# Fitting a Nanobody to an Anti-Anti-Sigma Factor

A serine at the start of a helix sits amid the binding site on our target, the anti-anti-sigma regulatory factor of Thermaerobacter. Two loops of the starting binder, a 118-residue nanobody, reach it through backbone hydrogen bonds.

Target sequence: MDDVLQLPAGSGHRLLLNGDLDFERAERIAAALQRYAGGPVVLDLSRCQFIDSTGIGVLVDALRSYAARGIEVTAVRVRPAVFEVLEIVGAVDVFGRGLFEIVLDEGEDA

Starting nanobody: EVQLVESGGGLVQPGGSLRLSCAASGFTFRYFFYSWVRQAPGKGLEWIGRILFFGKTEYNPSLKSLVTISRDNSKNTLYLQMNSLRAEDTATYYCARGTSIRSPFDYWGQGTTVTVSS

The predicted pose of the binder on its target:
Amino acid sequence: MDDVLQLPAGSGHRLLLNGDLDFERAERIAAALQRYAGGPVVLDLSRCQFIDSTGIGVLVDALRSYAARGIEVTAVRVRPAVFEVLEIVGAVDVFGRGLFEIVLDEGEDA
Amino acid sequence: EVQLVESGGGLVQPGGSLRLSCAASGFTFRYFFYSWVRQAPGKGLEWIGRILFFGKTEYNPSLKSLVTISRDNSKNTLYLQMNSLRAEDTATYYCARGTSIRSPFDYWGQGTTVTVSS
Repeated sequence: MDDVLQLPAGSGHRLLLNGDLDFERAERIAAALQRYAGGPVVLDLSRCQFIDSTGIGVLVDALRSYAARGIEVTAVRVRPAVFEVLEIVGAVDVFGRGLFEIVLDEGEDA
Repeated sequence: EVQLVESGGGLVQPGGSLRLSCAASGFTFRYFFYSWVRQAPGKGLEWIGRILFFGKTEYNPSLKSLVTISRDNSKNTLYLQMNSLRAEDTATYYCARGTSIRSPFDYWGQGTTVTVSS
């Protein structure tokens, strides 16, 4: 099944990760995020209940890659438990709290 | 093939300083959290502190003023700087790799021994 769903969102797209961002999925998700070359993007982790250190690495690498390539990330949508992890590790401070949108429901694929 | 190898231990006088290194291989170093843990002769394990993804550190409060943990992702190396060493700091020092904030460590080094004696 697809690990990342690319959905229209305004003038760009919403990349919905279809499950947890963890060791098992990290390489496939990284490849999918790297292939994106469109307009402004929302990284939607609302279906992600758990993130490990490898998953954090993939997310960080993607954010840095998009910035270097001039792709605007308009929001990173995360569940409260994942946001807490990102806050603890320092990612929220590094990328700015305003980038993260805390959501309570899983993202829809249509 | 995951390896963590501590070095830099040895004999040091009270009041001295020492920097320990932990060389990592066989995995993507920047993707993990790391801790230093020590074990004095005849004692249990004592957590010294950890360093997180972006260099954020957390320390055992009793050791916070004496130690500094750092990482160099370009050299795949973790460091422990220790200052104002005392006889009670005599121990074997281990580095350990962590995969999440709340899980136990999955790999440990073999340790390097520090002896503080005049």

Every structure and binding change here is computed, with nothing measured in a lab. Numbering runs sequentially along each chain rather than by an antibody scheme, making that serine the target's Ser53. Substitutions are always in the nanobody, whose binding loops are CDR1, CDR2 and CDR3. Each variant is built from and compared with the template, the best design so far.

## Histidine in place of Phe32, threonine in place of Phe53

Q: Phe32 in CDR1 grazes the target's Ser53 and Thr54, while Phe53 in CDR2 rests against the target's Ile56, Gly57 and Val60. How do histidine and threonine, respectively, alter the interaction?

A: The predicted interaction is diminished. The variant cannot be placed reliably on the target. Both replacements are smaller and more polar, so lost hydrophobic surface may be responsible, at either position or both.

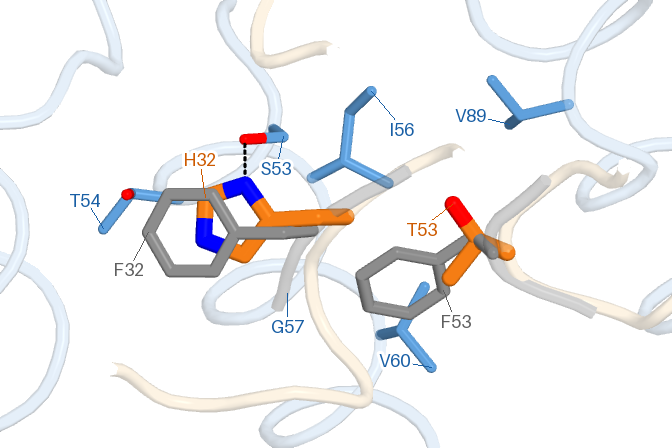
Histidine in place of Phe32 and threonine in place of Phe53, with old side chains gray, new ones orange, and target residues, including Ser53, Ile56 and Val60, blue. Throughout, dashed lines are the polar contacts of just the one model drawn; some don't hold up in repeat predictions, and the text doesn't count them.

## Tyrosine in place of Phe33, tryptophan in place of Phe54

Q: Phe33 in CDR1 touches the target's Ser53 and Val89, and Phe54 in CDR2 sits among the target's Val60, Gly90, Ala91 and Val94. Do tyrosine at 33 and tryptophan at 54 raise, lower or preserve binding?

A: They lower predicted binding sharply, leaving no trustworthy model of the complex. An added hydroxyl or a larger ring may crowd this mostly nonpolar surface.

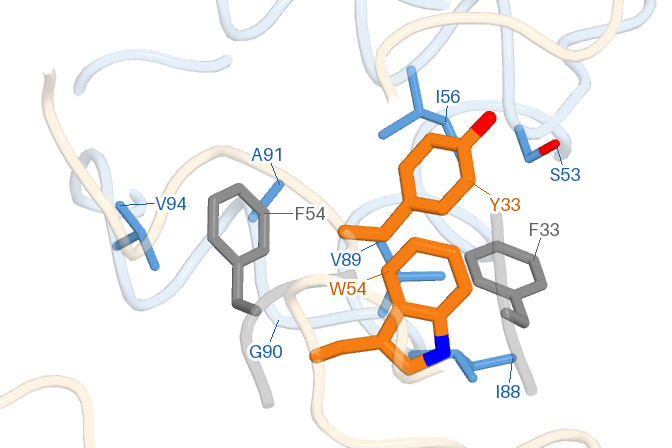
Tyrosine in place of Phe33 and tryptophan in place of Phe54, with the target's Ser53, Val89 and Val94.

## Leucine in place of Tyr31, glycine in place of Phe53

Q: Tyr31 in CDR1 lies along the target's Thr54, Gly57 and Asp61, hydrogen bonding to Asp61 and, through the backbone, to Ser53. Phe53 covers the target's Ile56, Gly57 and Val60. With leucine at 31 and glycine at 53, does the variant bind less or more avidly?

A: Far less avidly, the prediction says. Its contacts are uncertain, but two aromatic rings are withdrawn from the same target helix, and either loss could matter.

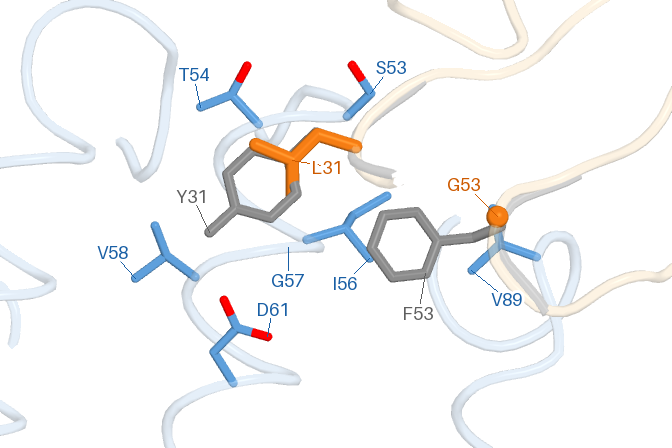
Leucine in place of Tyr31 and glycine in place of Phe53, overlaid on the template's pose beside the target's Thr54, Gly57 and Asp61.

## Lysine in place of Tyr31

Q: Tyr31 hydrogen bonds to the target's negatively charged Asp61. Is a positively charged lysine in its place an upgrade?

A: No, a large predicted downgrade, with no dependable binding position. A complementary charge apparently cannot replace a flat ring that lies on the helix while presenting a hydroxyl.

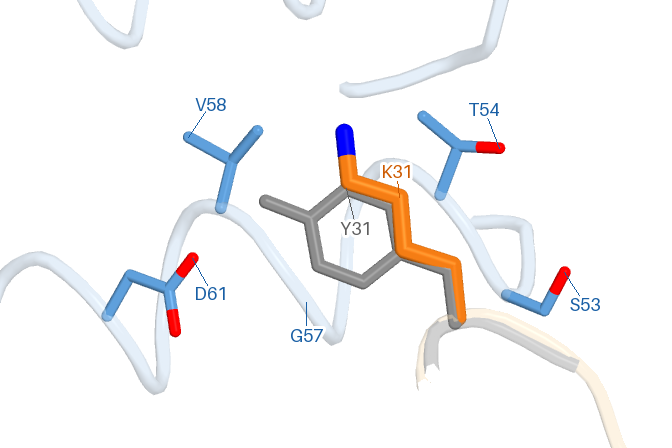
Lysine in place of Tyr31, overlaid on the template's pose beside the target's Gly57 and Asp61.

## Arginine in place of Tyr31, tyrosine in place of Phe54

Q: Tyr31 reaches the target's Asp61, and Phe54 occupies the nonpolar patch around the target's Ala91. What do arginine at 31 and tyrosine at 54 do to the interaction?

A: The modelled interaction is greatly diminished, and its geometry is unclear. Arginine may share lysine's shortcoming, while tyrosine may bring a hydroxyl where it has no partner.

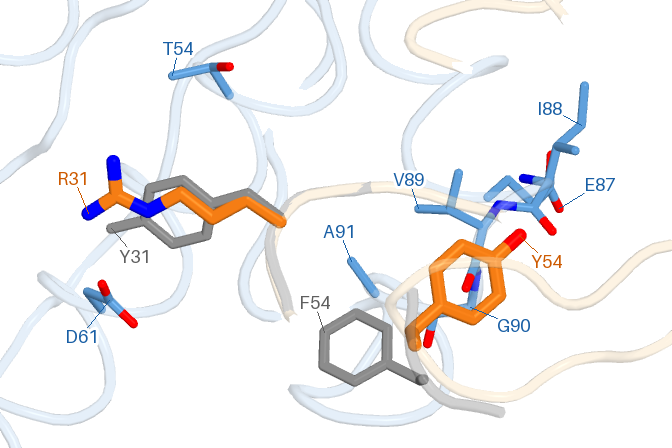
Arginine in place of Tyr31 and tyrosine in place of Phe54, overlaid on the template's pose with the target's Asp61, Gly90 and Ala91.

## Threonine in place of Tyr31

Q: Tyr31 spans the target's Thr54 and Gly57 to reach Asp61. Does threonine, which also carries a hydroxyl, raise, lower or preserve binding?

A: It lowers computed binding steeply. No convincing complex emerges. Threonine is probably too short to cover that stretch, suggesting that tyrosine's ring and reach matter.

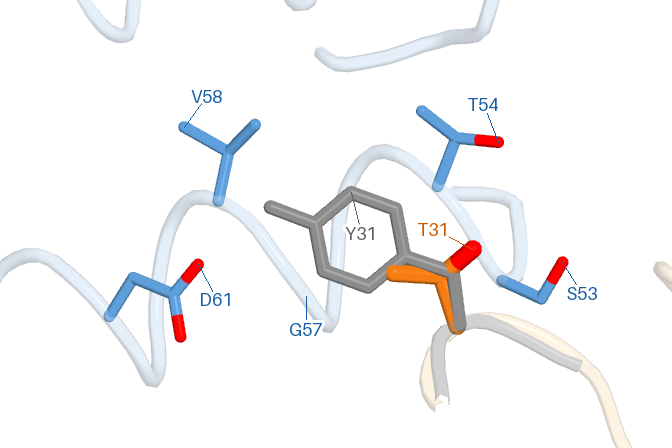
Threonine in place of Tyr31, overlaid on the template's pose near the target's Thr54, Gly57 and Asp61.

## Aspartate in place of Glu58, arginine in place of Thr99

Q: Glu58 in CDR2 has no lasting target contact, and Thr99 in CDR3 makes backbone hydrogen bonds with the target's Ser53. With aspartate at 58 and arginine at 99, does the variant bind less or more avidly than the template?

A: More avidly, by prediction, and both substitutions enter the template. Arg99 keeps the backbone bonds and lays its long side chain against the target's Phe23 and Asp52, an aromatic and an acidic residue that both suit arginine. Asp58 stays out of contact, so Arg99 is the likelier contributor, although it is not tested alone.

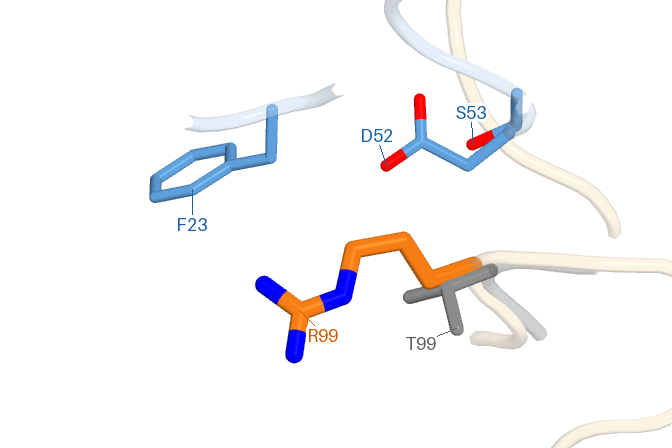
Arginine in place of Thr99, with the target's Phe23, Asp52 and Ser53.

## Isoleucine in place of Phe54

Q: Phe54 nestles among the target's Val60, Gly90, Ala91 and Val94. Is isoleucine, another hydrophobic residue, an upgrade?

A: No, a major downgrade in the prediction. The nanobody's placement becomes doubtful. Hydrophobicity alone seems insufficient, perhaps because a short, branched side chain cannot fill the space of a flat ring.

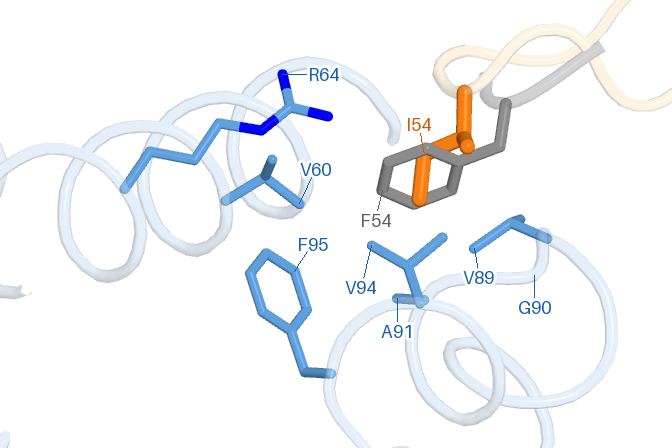
Isoleucine in place of Phe54, with the target's Val60, Ala91 and Val94.

## Tyrosine in place of Phe54, glycine in place of Arg102

Q: Phe54 contacts the patch around the target's Ala91, whereas Arg102 in CDR3 only brushes the target's Val85. How do tyrosine at 54 and glycine at 102 alter the interaction?

A: The expected interaction is greatly diminished, with no reliable contacts to inspect. Burying tyrosine's hydroxyl is again a plausible cost, though glycine could also loosen CDR3.

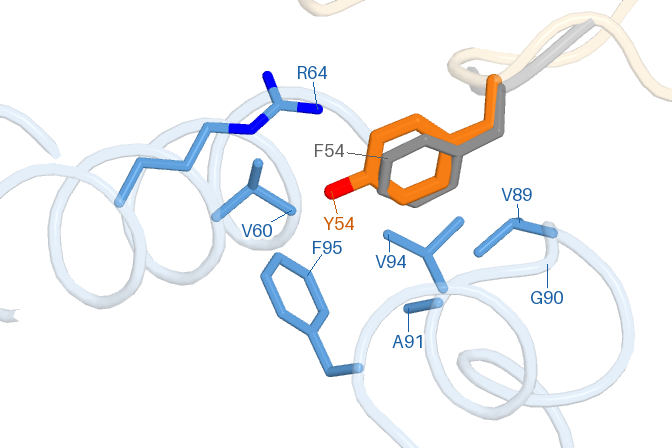
Tyrosine in place of Phe54, overlaid on the template's pose among the target's Val60, Ala91 and Val94.

## Leucine in place of Phe53

Q: Phe53 leans on the target's Ile56, Gly57 and Val60. Does leucine in its place raise, lower or preserve binding?

A: It roughly preserves predicted binding, and the template keeps phenylalanine. Leu53 touches the target's Ser53 and Ile56. The nanobody's Leu52 and Phe54 gain contact with the target's Val89, and its Lys56 hydrogen bonds to the backbone of the target's Glu87. A sizeable hydrophobic side chain appears sufficient at 53, even without a ring.

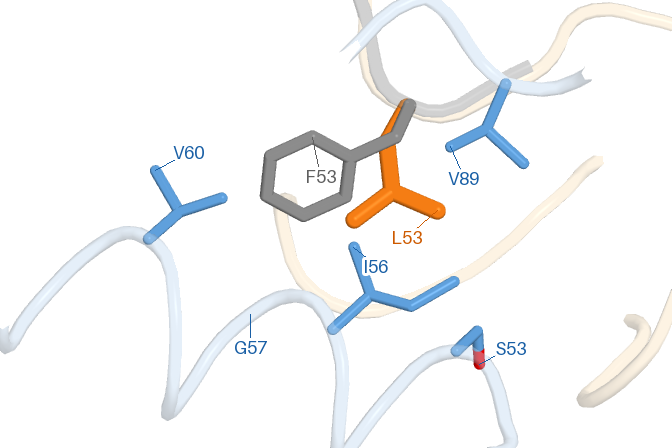
Leucine in place of Phe53, with the target's Ser53, Ile56 and Val60.

## Proline in place of Phe54, valine in place of Ile101

Q: Phe54 meets the target's Val60, Gly90, Ala91 and Val94, and Ile101 in CDR3 touches the target's Ile88. With proline at 54 and valine at 101, is binding less or more avid?

A: Far less avid, as modelled, and the arrangement is unresolved. Proline removes the aromatic ring and may distort CDR2, while valine's shorter reach could add to the loss.

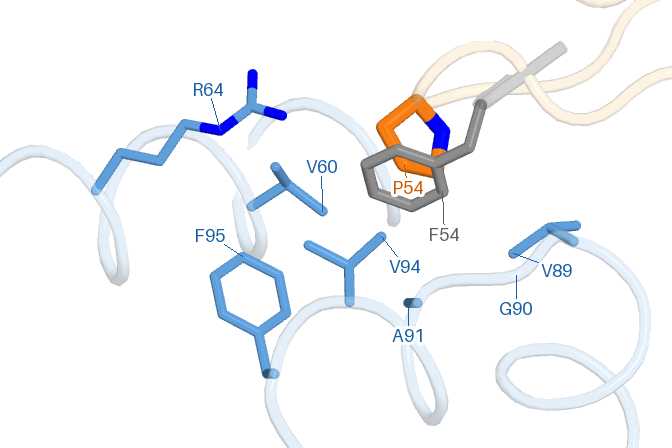
Proline in place of Phe54, with the target's Val60, Gly90 and Val94.

## Methionine in place of Tyr34

Q: Tyr34 in CDR1 makes no consistent contact with the target. Is methionine there an upgrade?

A: Yes, a predicted upgrade, and it joins the template. Met34 also stays off the target. The nanobody's Phe53 gains contact with the target's Ser53 while losing Gly57 and Val60. These contacts do not explain the improvement, which may be indirect.

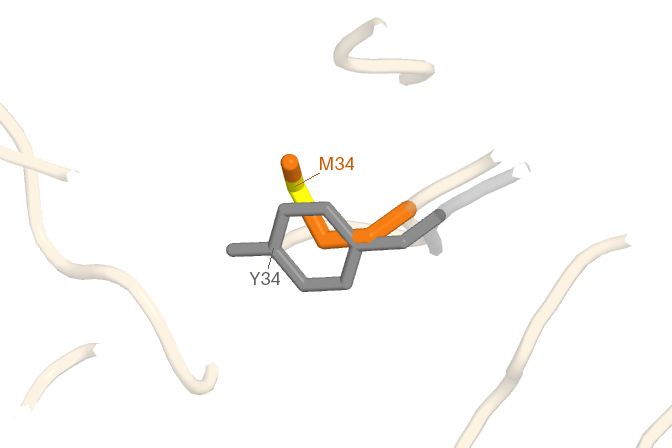
Methionine in place of Tyr34, with no target residue close enough to draw.

## Tyrosine in place of Phe54, asparagine in place of Arg99

Q: Phe54 sits by the target's Ala91, while Arg99 touches the target's Phe23 and makes backbone bonds with Ser53. How does the interaction change with tyrosine at 54 and asparagine at 99?

A: It is greatly diminished in the prediction, which yields no credible binding geometry. Asparagine gives up arginine's reach and charge. Tyrosine at 54 again accompanies a large loss, but always with a second substitution, so its role remains an inference.

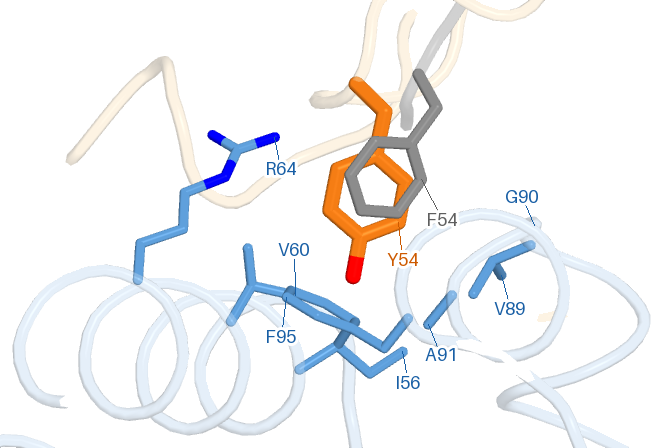
Tyrosine in place of Phe54, with the target's Ile56, Val60 and Ala91.

## Arginine in place of Ser100, glycine in place of Ser103

Q: In CDR3, Ser100 skims the target's Phe50, and Ser103 has no regular target partner. Do arginine at 100 and glycine at 103 raise, lower or preserve binding?

A: They raise predicted binding, and both are carried forward. Arg100 rests on the target's Phe50, and neighbouring Arg99 gains a salt bridge with the target's Asp52. Arginine's flat, charged tip suits aromatic rings, and glycine may help the loop adjust, so either substitution could contribute.

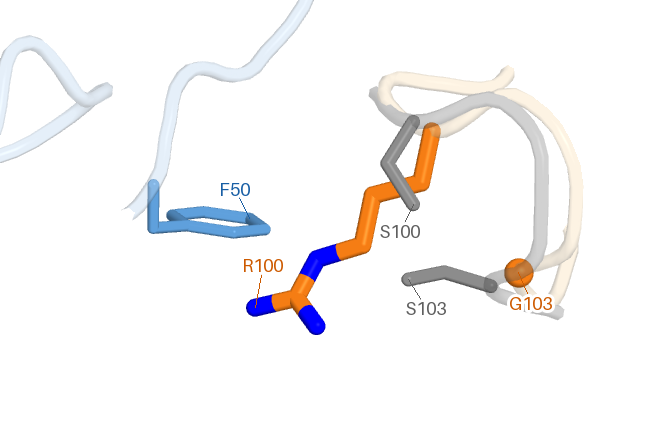
Arginine in place of Ser100 and glycine in place of Ser103, with the target's Phe50.

## Serine in place of Gly98

Q: Gly98 in CDR3 makes only glancing contact with the target's Ser53. Does a variant with serine there bind less or more avidly?

A: More avidly, as computed, and it becomes the template. Ser98 itself still hardly reaches the target. Elsewhere, Tyr31 gains a backbone-to-backbone hydrogen bond with the target's Thr54, and Phe32 meets the target's Phe23. Lys56 trades its contacts with the target's Glu87 and Ile88 for Gly90. Being less flexible than glycine, serine may steady the loops.

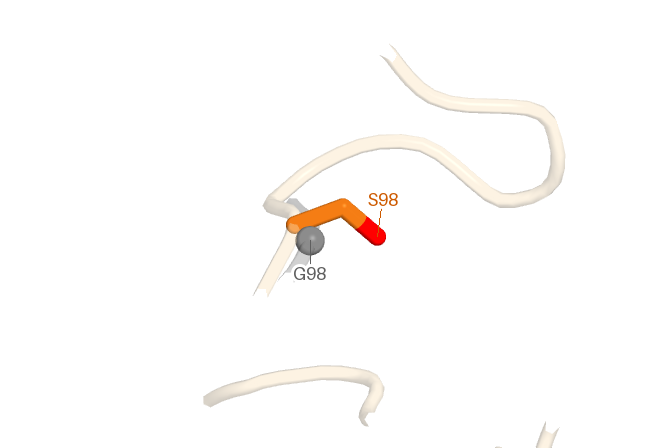
Serine in place of Gly98, with no target residue near enough to show.

## Aspartate in place of Phe54

Q: Phe54 lies against the target's Val60, Gly90, Ala91 and Val94. Is aspartate in its place an upgrade?

A: No, a severe predicted downgrade, with no well-defined complex. A short, charged side chain would probably leave this nonpolar patch unfilled and be costly to bury.

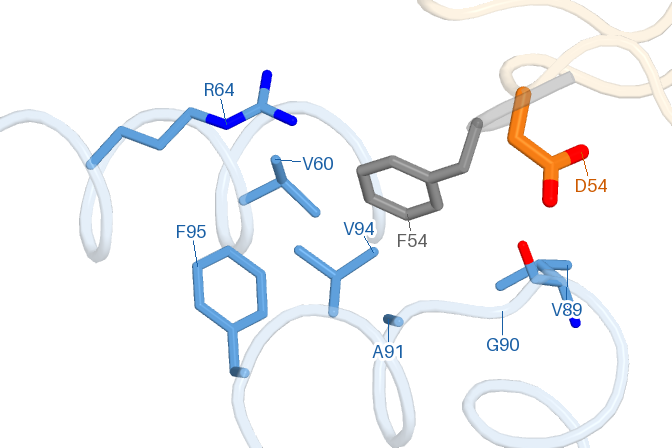
Aspartate in place of Phe54, with the target's Val60, Arg64 and Val94.

## What this target wants from a binder

The best design overall carries Met34, Asp58, Ser98, Arg99, Arg100 and Gly103. Its interface is confidently modelled, and its predicted binding is far better than that of the starting nanobody.

Final sequence: EVQLVESGGGLVQPGGSLRLSCAASGFTFRYFFMSWVRQAPGKGLEWIGRILFFGKTDYNPSLKSLVTISRDNSKNTLYLQMNSLRAEDTATYYCARSRRIRGPFDYWGQGTTVTVSS

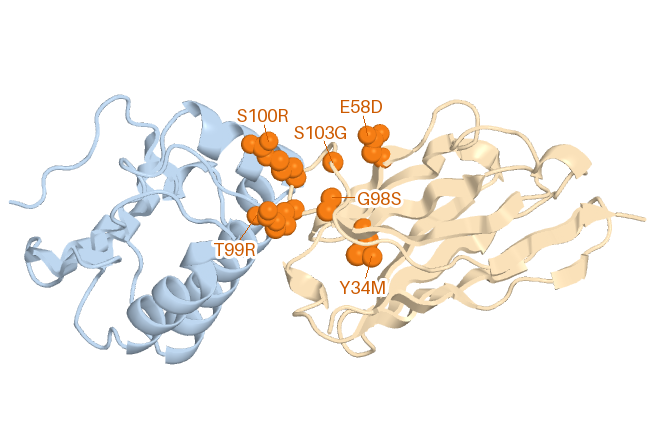
The whole final complex, with the target pale blue, the nanobody pale orange, and side chains that differ from the start as orange spheres.

The predictions favor two aromatic anchors on the nanobody. Tyr31 lies along the target's helix and hydrogen bonds to its Asp61, which also forms a salt bridge with the nanobody's Arg30. Phe54 fills the patch formed by the target's Val60, Gly90, Ala91 and Val94. Around these anchors, position 53 accepts phenylalanine or leucine, and the hydrophobic Phe33, Leu52 and Ile101 cover the target's Val89.

In CDR3, the favored designs keep backbone bonding to the target's Ser53 and extend arginines from 99 and 100 toward the target's Phe23, Asp52 and Phe50, though each arginine arrives with a companion substitution. Met34 and Ser98 each improve predicted binding with little or no direct contact.

The predictions argue most strongly against changing the anchors. Lysine or threonine at 31, or isoleucine or aspartate at 54, is enough to cause a large predicted loss, and every paired substitution involving either position also fares far worse.